The site considered here, on the preprotein translocase subunit SecD from Pseudomonadota, posed a problem of mixed chemistry. Its helices placed alanines, leucines and a tryptophan among charged side chains, many acidic, so a binder had to cover nonpolar surface without stranding charges away from water. Every structure and binding effect described below was computed rather than measured.

The target sequence was: MRAEQLLPDDQDRLDAGDTTIRKGTVGAFLINARVLTDPHASTDERARAEADVLDALPALRALGLFDVLDVRDRALRAWLDAH

The starting binder, a 125-residue nanobody, was: EVQLVESGGGVVQPGGSLRLSCAASGFTLKDGSMYWYRQAAGIERELIAYIDLFGNINYVDSVKGRFTISRDNSENTMYLQMNSLRAEDTGLYYCARPAPRGERRGPGRDGYYHWGQGTLVTVSS

Predicted structure:
């Protein structure tokens, strides 16, 4: 399956059961995860990234991201698993 | 319905001690990062201490060794033990947490946090 077959260019979301998944959900997660594991990120940047990751978890799970991939950072993985 | 309520502020002599509390409701305090800020008159809020989302505790240099942050998960409450208080520690003390997207209110960076109403600490002879 190609990316445009899953989400055509004129669509910005996908339904998976009762969960709506926006285009860019995985990319945004990767950006936020890099902020959370960056020792140089500001406390304000970390606070935004923390809240945004938690808001995205239902969509990330509906995609099955963590069924196939693991977060390499042990502390971040443990935090995600606790939620 | 998220609420943060600070308490334990008061008037104390230099060298004295106070313990502040931040009682949380509407969320589980241990599930995310928590912050202590203070604000002296005419100054922007100043970060002083926090527990990050991994549970690590951090202090700014001006309070390190004098202040101790802790939490009691059974009470859903964060604490700030303040020892060896100085006149420059006078101010309004706030606890804060990251605000979820639907709960972000107000302008600028202050809108990215839920804030309590603050508890006043006055250090004077």
């Amino acid at each position: 399956m190609r990316a445009e077959q899953l989400l055509p260019d004129d669509q910005d979301r996908l339904d998976a059961g009762d969960t709506t998944i926006r285009k860019g959900t995985v990319g945004a997660f990767l950006i936020n995860a890099r902020v959370l594991t960056d020792p140089h990120a500001s406390t304000d940047e970390r606070a935004r990234a923390e809240a945004d990751v938690l808001d995205a978890l239902p969509a990330l799970r509906a995609l099955g991201l963590f069924d196939v991939l693991d977060v390499r950072d042990r502390a971040l993985r443990a935090w995600l698993d606790a939620h | 319905e998220v609420q943060l309520v600070e308490s334990g502020g008061g008037v104390v002599q230099p060298g004295g001690s106070l313990r502040l509390s931040c009682a949380a409701s509407g969320f589980t305090l241990k599930d995310g990062s928590m912050y202590w800020y203070r604000q002296a008159a005419g100054i922007e809020r100043e970060l002083i201490a926090y527990i990050d989302l991994f549970g690590n505790i951090n202090y700014v240099d001006s309070v390190k060794g004098r202040f101790t942050i802790s939490r009691d998960n059974s009470e859903n409450t964060m604490y700030l033990q303040m020892n060896s208080l100085r006149a420059e520690d006078t101010g309004l003390y706030y606890c804060a947490r990251p605000a979820p997207r639907g709960e972000r209110r107000g302008p600028g960076r202050d809108g990215y946090y839920h804030w309590g109403q603050g508890t006043l600490v006055t250090v004077s002879s």

Numbering ran sequentially along each chain, without an antibody scheme. All changes were in the binder, and each design was compared with the template, the best design up to that point.

The first design combined Asp31Gln, Phe54Met and Tyr113Glu. Asp31 in CDR1 had made backbone hydrogen bonds to target Trp79 and His83, Phe54 in CDR2 had covered target Ala75 and Leu76, and Tyr113 in CDR3 had hydrogen-bonded to target Asp44. The mutant was expected to bind less avidly than the template. The His83, Leu76 and Asp44 contacts disappeared, and Glu113 may have been repelled by the target's aspartate.

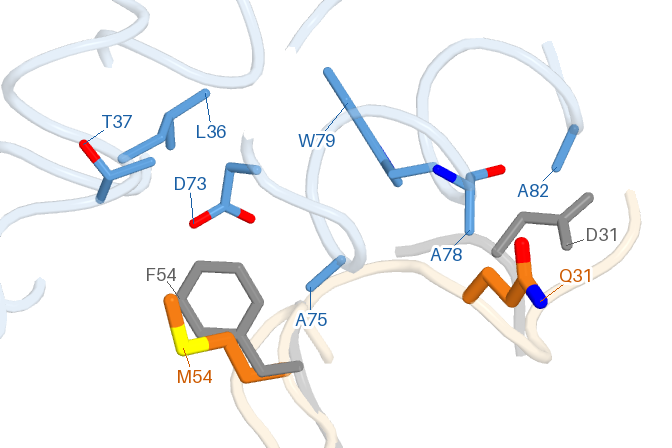
Asp31Gln and Phe54Met near target Ala75, Trp79 and Ala82, with old side chains gray, new ones orange and target residues blue. Each close-up shows one of several predicted models, with close polar atoms joined by dashes; only those that persist from model to model count as bonds in the text.

Gly32Arg and Tyr113Met replaced a glycine that grazed target Glu50 and Trp79 and the tyrosine beside target Asp44 and Ala47. Prediction placed the pair above the template, and it became the new template. Arg32 lay against target His83, while Met113 found no lasting partner. The arginine's reach plausibly supplied the gain, although neither change was tested alone.

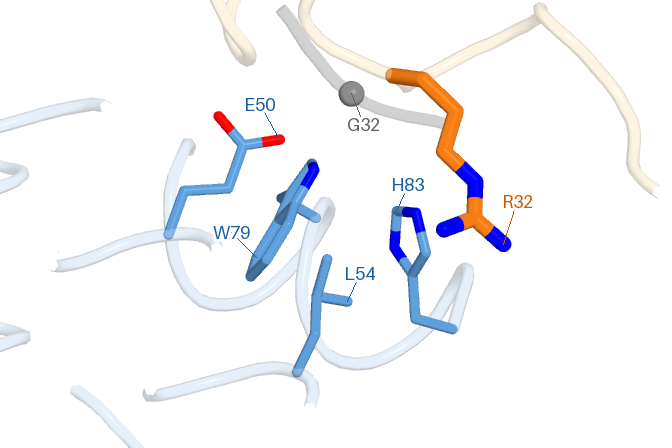
Gly32Arg near target Glu50, Trp79 and His83.

Arg32Asp and Tyr50Thr altered that arginine and a CDR2 tyrosine hydrogen-bonded to target Thr43. The model indicated severely impaired binding. No reliable complex emerged, so the explanation was conjectural: aspartate could have repelled target Glu50, and threonine may have fallen short of Thr43.

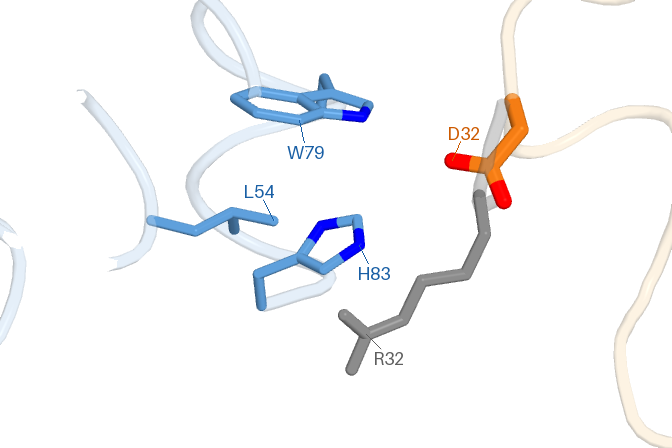
Arg32Asp near target Leu54, Trp79 and His83.

Ser33Arg and Tyr50Lys replaced a serine bonded to target Glu50 through both backbone and side chain, and the tyrosine on target Thr43. They yielded a binder predicted to grip far less firmly than the template. Its placement was uncertain; despite a complementary charge, arginine perhaps could not fit where serine had.

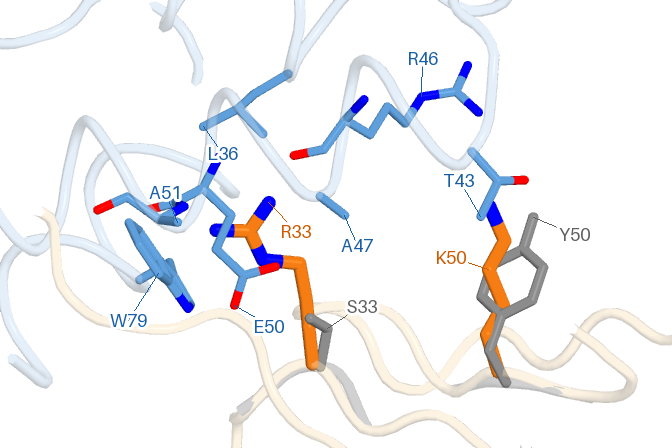
Ser33Arg and Tyr50Lys near target Thr43, Arg46 and Glu50.

Tyr35Val and Tyr112His came next. Tyr35 had touched target Thr43, while Tyr112 had bonded to target Asp44 and covered Ala47, Arg48 and Ala51. Introducing both gave looser modelled binding. Val35 made no steady contact, and His112 bonded to target Asp52 but left Asp44 and Ala47, suggesting that the smaller residues covered this helix less well.

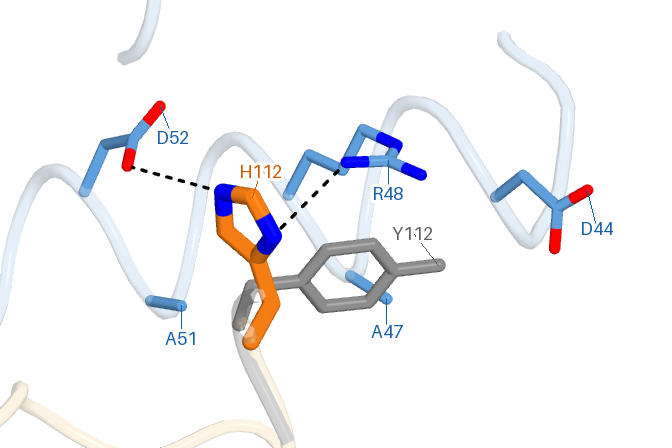
Tyr112His near target Asp44, Arg48 and Asp52.

Ala99Val and Tyr112Asn changed a CDR3 alanine that skirted target Ala51 and Leu54, together with the same Tyr112. With these, the binder appeared in the model to bind much less tightly. No dependable structure resulted, but valine may have crowded the loop while asparagine surrendered nonpolar contact.

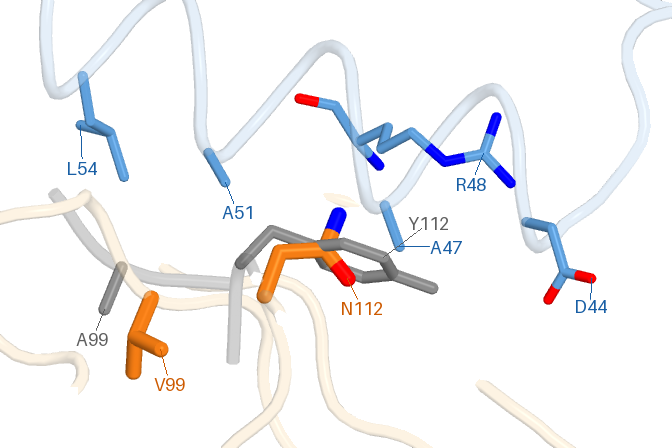
Ala99Val and Tyr112Asn near target Arg48, Ala51 and Leu54.

Ser33Asp and Tyr50Phe altered the hydrogen-bonding partners of target Glu50 and Thr43. This mutant was expected to bind far less avidly than the template, and could not be positioned with confidence. A carboxylate facing Glu50 was a likely liability, possibly compounded by loss of the tyrosine hydroxyl.

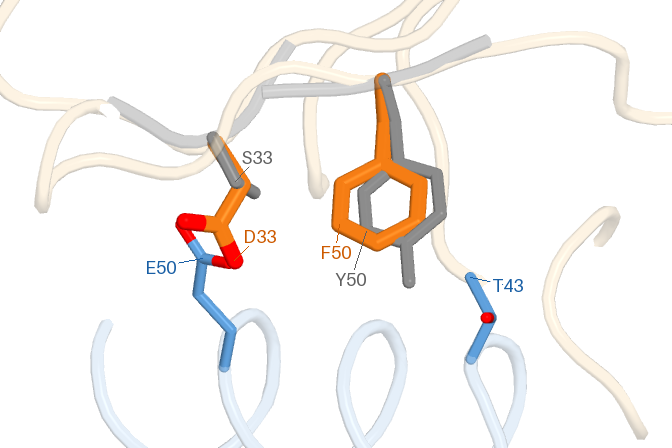
Ser33Asp and Tyr50Phe near target Thr43 and Glu50.

Ser33Ala, Phe54Leu and Tyr112Asn involved the residues on target Glu50, on Ala75 and Leu76, and around Arg48, respectively. Computation ranked the design far below the template. It lacked a convincing bound arrangement, perhaps because a serine hydrogen bond and two aromatic surfaces were removed together.

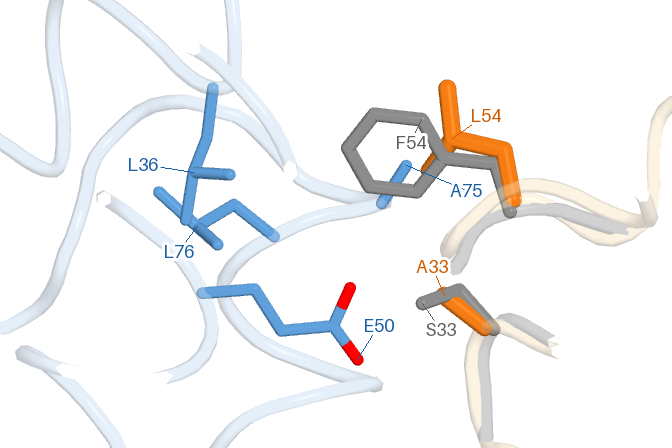
Ser33Ala and Phe54Leu near target Glu50, Ala75 and Leu76.

Tyr35Asn, Tyr50Ala and Pro98Thr replaced both tyrosines on target Thr43 and a CDR3 proline resting against target Ala47, Glu50 and Ala51. The model reported greatly impaired binding, with no trustworthy geometry. Smaller residues probably uncovered Thr43, and losing the proline ring may have slackened the loop.

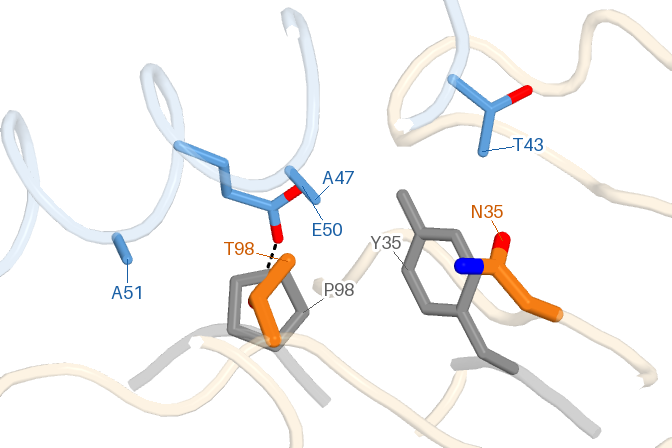
Tyr35Asn and Pro98Thr near target Thr43, Ala47 and Glu50.

Pro100Leu, Tyr112Leu and Met113Tyr all fell in CDR3. Pro100 had touched target Leu54 and Asp55, Tyr112 had lain along the target helix from Asp44 to Ala51, and Met113 had been unengaged. The resulting binder was predicted to grip more firmly and became the template. Leu100 additionally reached target Ala51, Leu112 lay against Asp44 and Arg48, and Tyr113 regained its Asp44 hydrogen bond. Elsewhere, binder Arg32 formed a salt bridge with target Glu50. Fuller nonpolar packing and the restored hydroxyl may both have contributed.

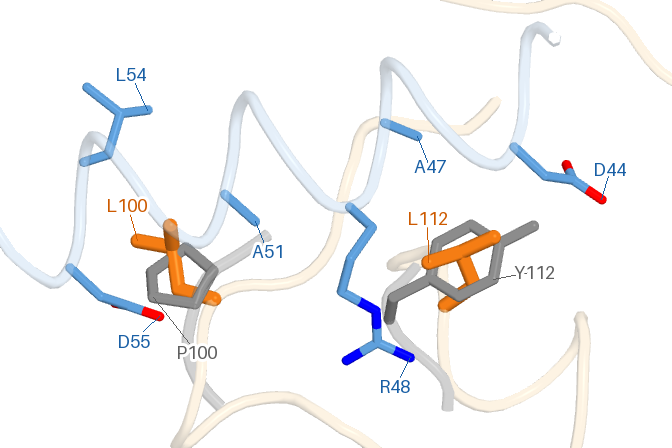
Pro100Leu and Tyr112Leu near target Asp44, Arg48, Ala51 and Leu54.

Arg32Tyr, Leu100Pro and Leu112Asn exchanged the arginine paired with target Glu50 and the leucines on target Ala51 and Arg48. Their introduction gave much looser predicted binding. The complex was poorly defined, plausibly because charge pairing and nonpolar packing were weakened at once.

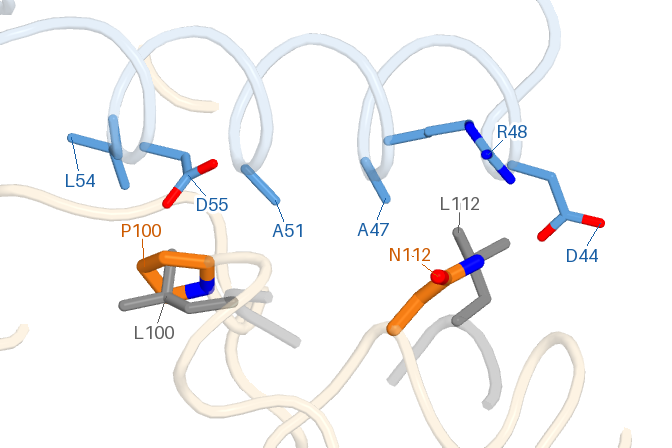
Leu100Pro and Leu112Asn near target Arg48, Ala51 and Leu54.

Leu100Arg and Tyr113Lys replaced the leucine over target Ala51, Leu54 and Asp55 and the tyrosine at target Asp44 and Ala47. With both, the modelled binder appeared to bind far less tightly, and its orientation was unresolved. Nearby acids apparently did not compensate for placing charges against the helix's nonpolar residues.

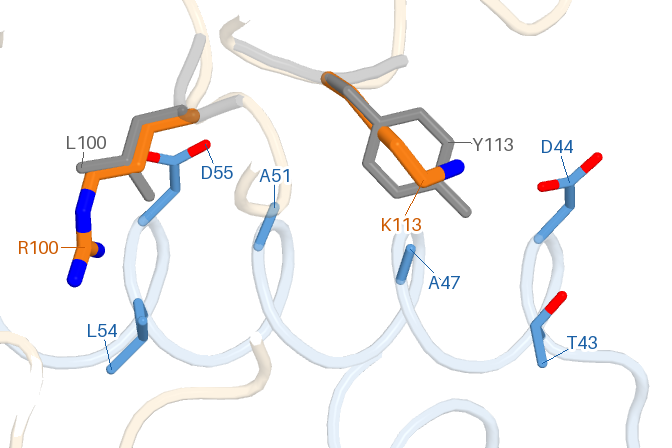
Leu100Arg and Tyr113Lys near target Asp44, Ala47, Leu54 and Asp55.

Ser33Tyr, Arg104Lys and Leu112Tyr changed the serine at target Glu50, an arginine salt-bridged to target Asp52, and the leucine on target Asp44 and Arg48. The mutant was expected to bind far less avidly than the template, and gave no credible complex. Because earlier templates had accommodated Tyr112 and lysine preserved the charge, bulk at position 33 was the likeliest cause.

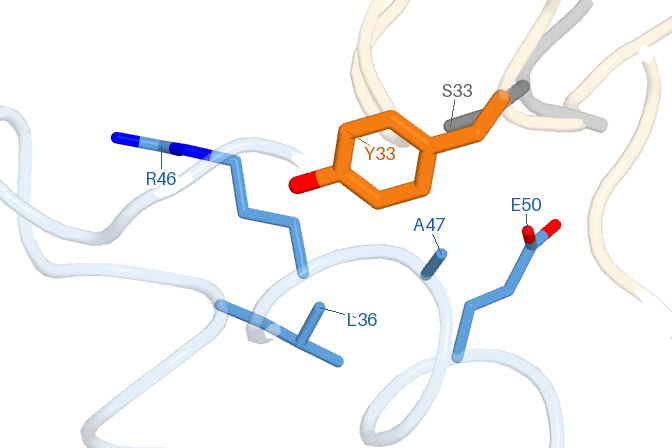
Ser33Tyr near target Leu36, Arg46 and Glu50.

Phe54Trp, Pro98Leu and Leu100Asp altered the ring against target Ala75, Leu76 and Trp79, the proline on target Ala47 and Glu50, and the leucine reaching target Asp55. Prediction put this design far below the template, without settling its position. Asp100 may have been repelled by Asp55, and either larger residue could have crowded the interface.

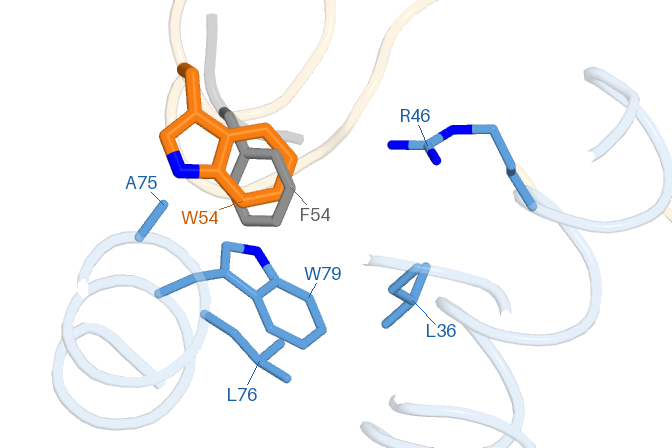
Phe54Trp near target Ala75, Leu76 and Trp79.

Asp31Glu, Leu53Gly and Tyr113His replaced the aspartate beside target Trp79, Ala82 and His83, a CDR2 leucine on target Leu36 and Trp79, and the tyrosine bonded to target Asp44. The model returned sharply impaired binding and no assured structure. Glycine presumably left a hydrophobic gap, and histidine may not have reached Asp44.

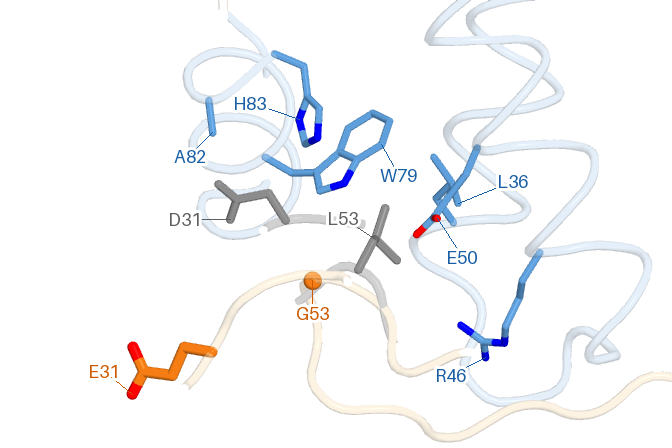
Asp31Glu and Leu53Gly near target Leu36, Trp79 and His83.

Arg32Tyr and Leu100Pro changed the arginine contacting target Glu50, Leu54 and His83 and the leucine covering target Ala51, Leu54 and Asp55. They yielded a binder predicted to grip far less firmly than the template. Tyr32 kept the Leu54 and His83 contacts but lacked the salt bridge, while Pro100 only brushed Ala51 and Asp55. Both losses probably mattered, though their shares could not be separated.

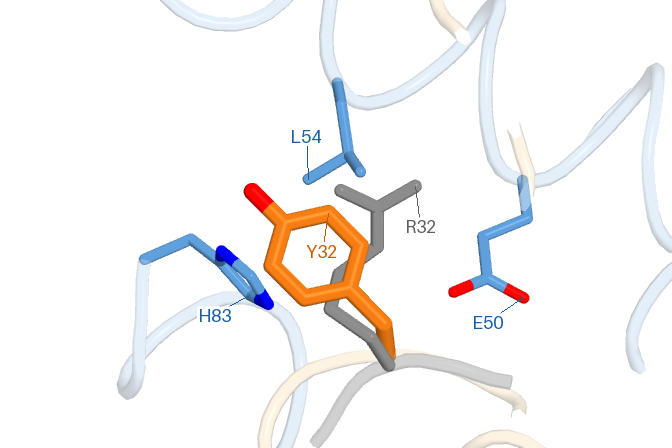
Arg32Tyr near target Glu50, Leu54 and His83.

The best design overall was therefore the tenth, which differed from the start by Gly32Arg, Pro100Leu and Tyr112Leu. Its predicted binding was far better than that of the start, and its interface was modelled with moderate confidence.

Its sequence was: EVQLVESGGGVVQPGGSLRLSCAASGFTLKDRSMYWYRQAAGIERELIAYIDLFGNINYVDSVKGRFTISRDNSENTMYLQMNSLRAEDTGLYYCARPALRGERRGPGRDGLYHWGQGTLVTVSS

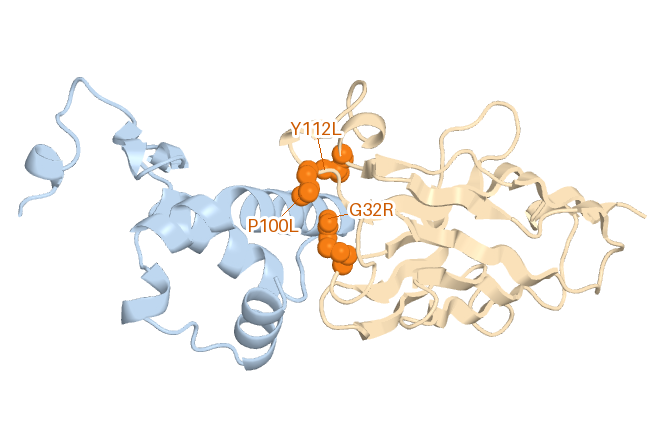
The whole final complex, with the target pale blue, the binder pale orange and side chains differing from the start as orange spheres.

Taken together, the predictions favored a binder that laid nonpolar side chains on the helices and offered polar partners to the neighboring acids, although grouped changes left each individual preference an inference. In CDR1, they favored Asp31 near target His83, with a cationic Arg32 and a small, hydrogen-bonding Ser33 at target Glu50. In CDR2, they favored Tyr50 on target Thr43, and hydrophobic Leu53 and Phe54 around target Trp79. In CDR3, they favored Pro98, Leu100 and Leu112 for packing, Tyr113 and Arg109 for target Asp44, and Arg104 for target Asp52. They disfavored designs that replaced Ser33 or Tyr50, stripped the side chain from position 53, put asparagine at 112, placed an acid at 32, or introduced charge of either sign at 100 or 113.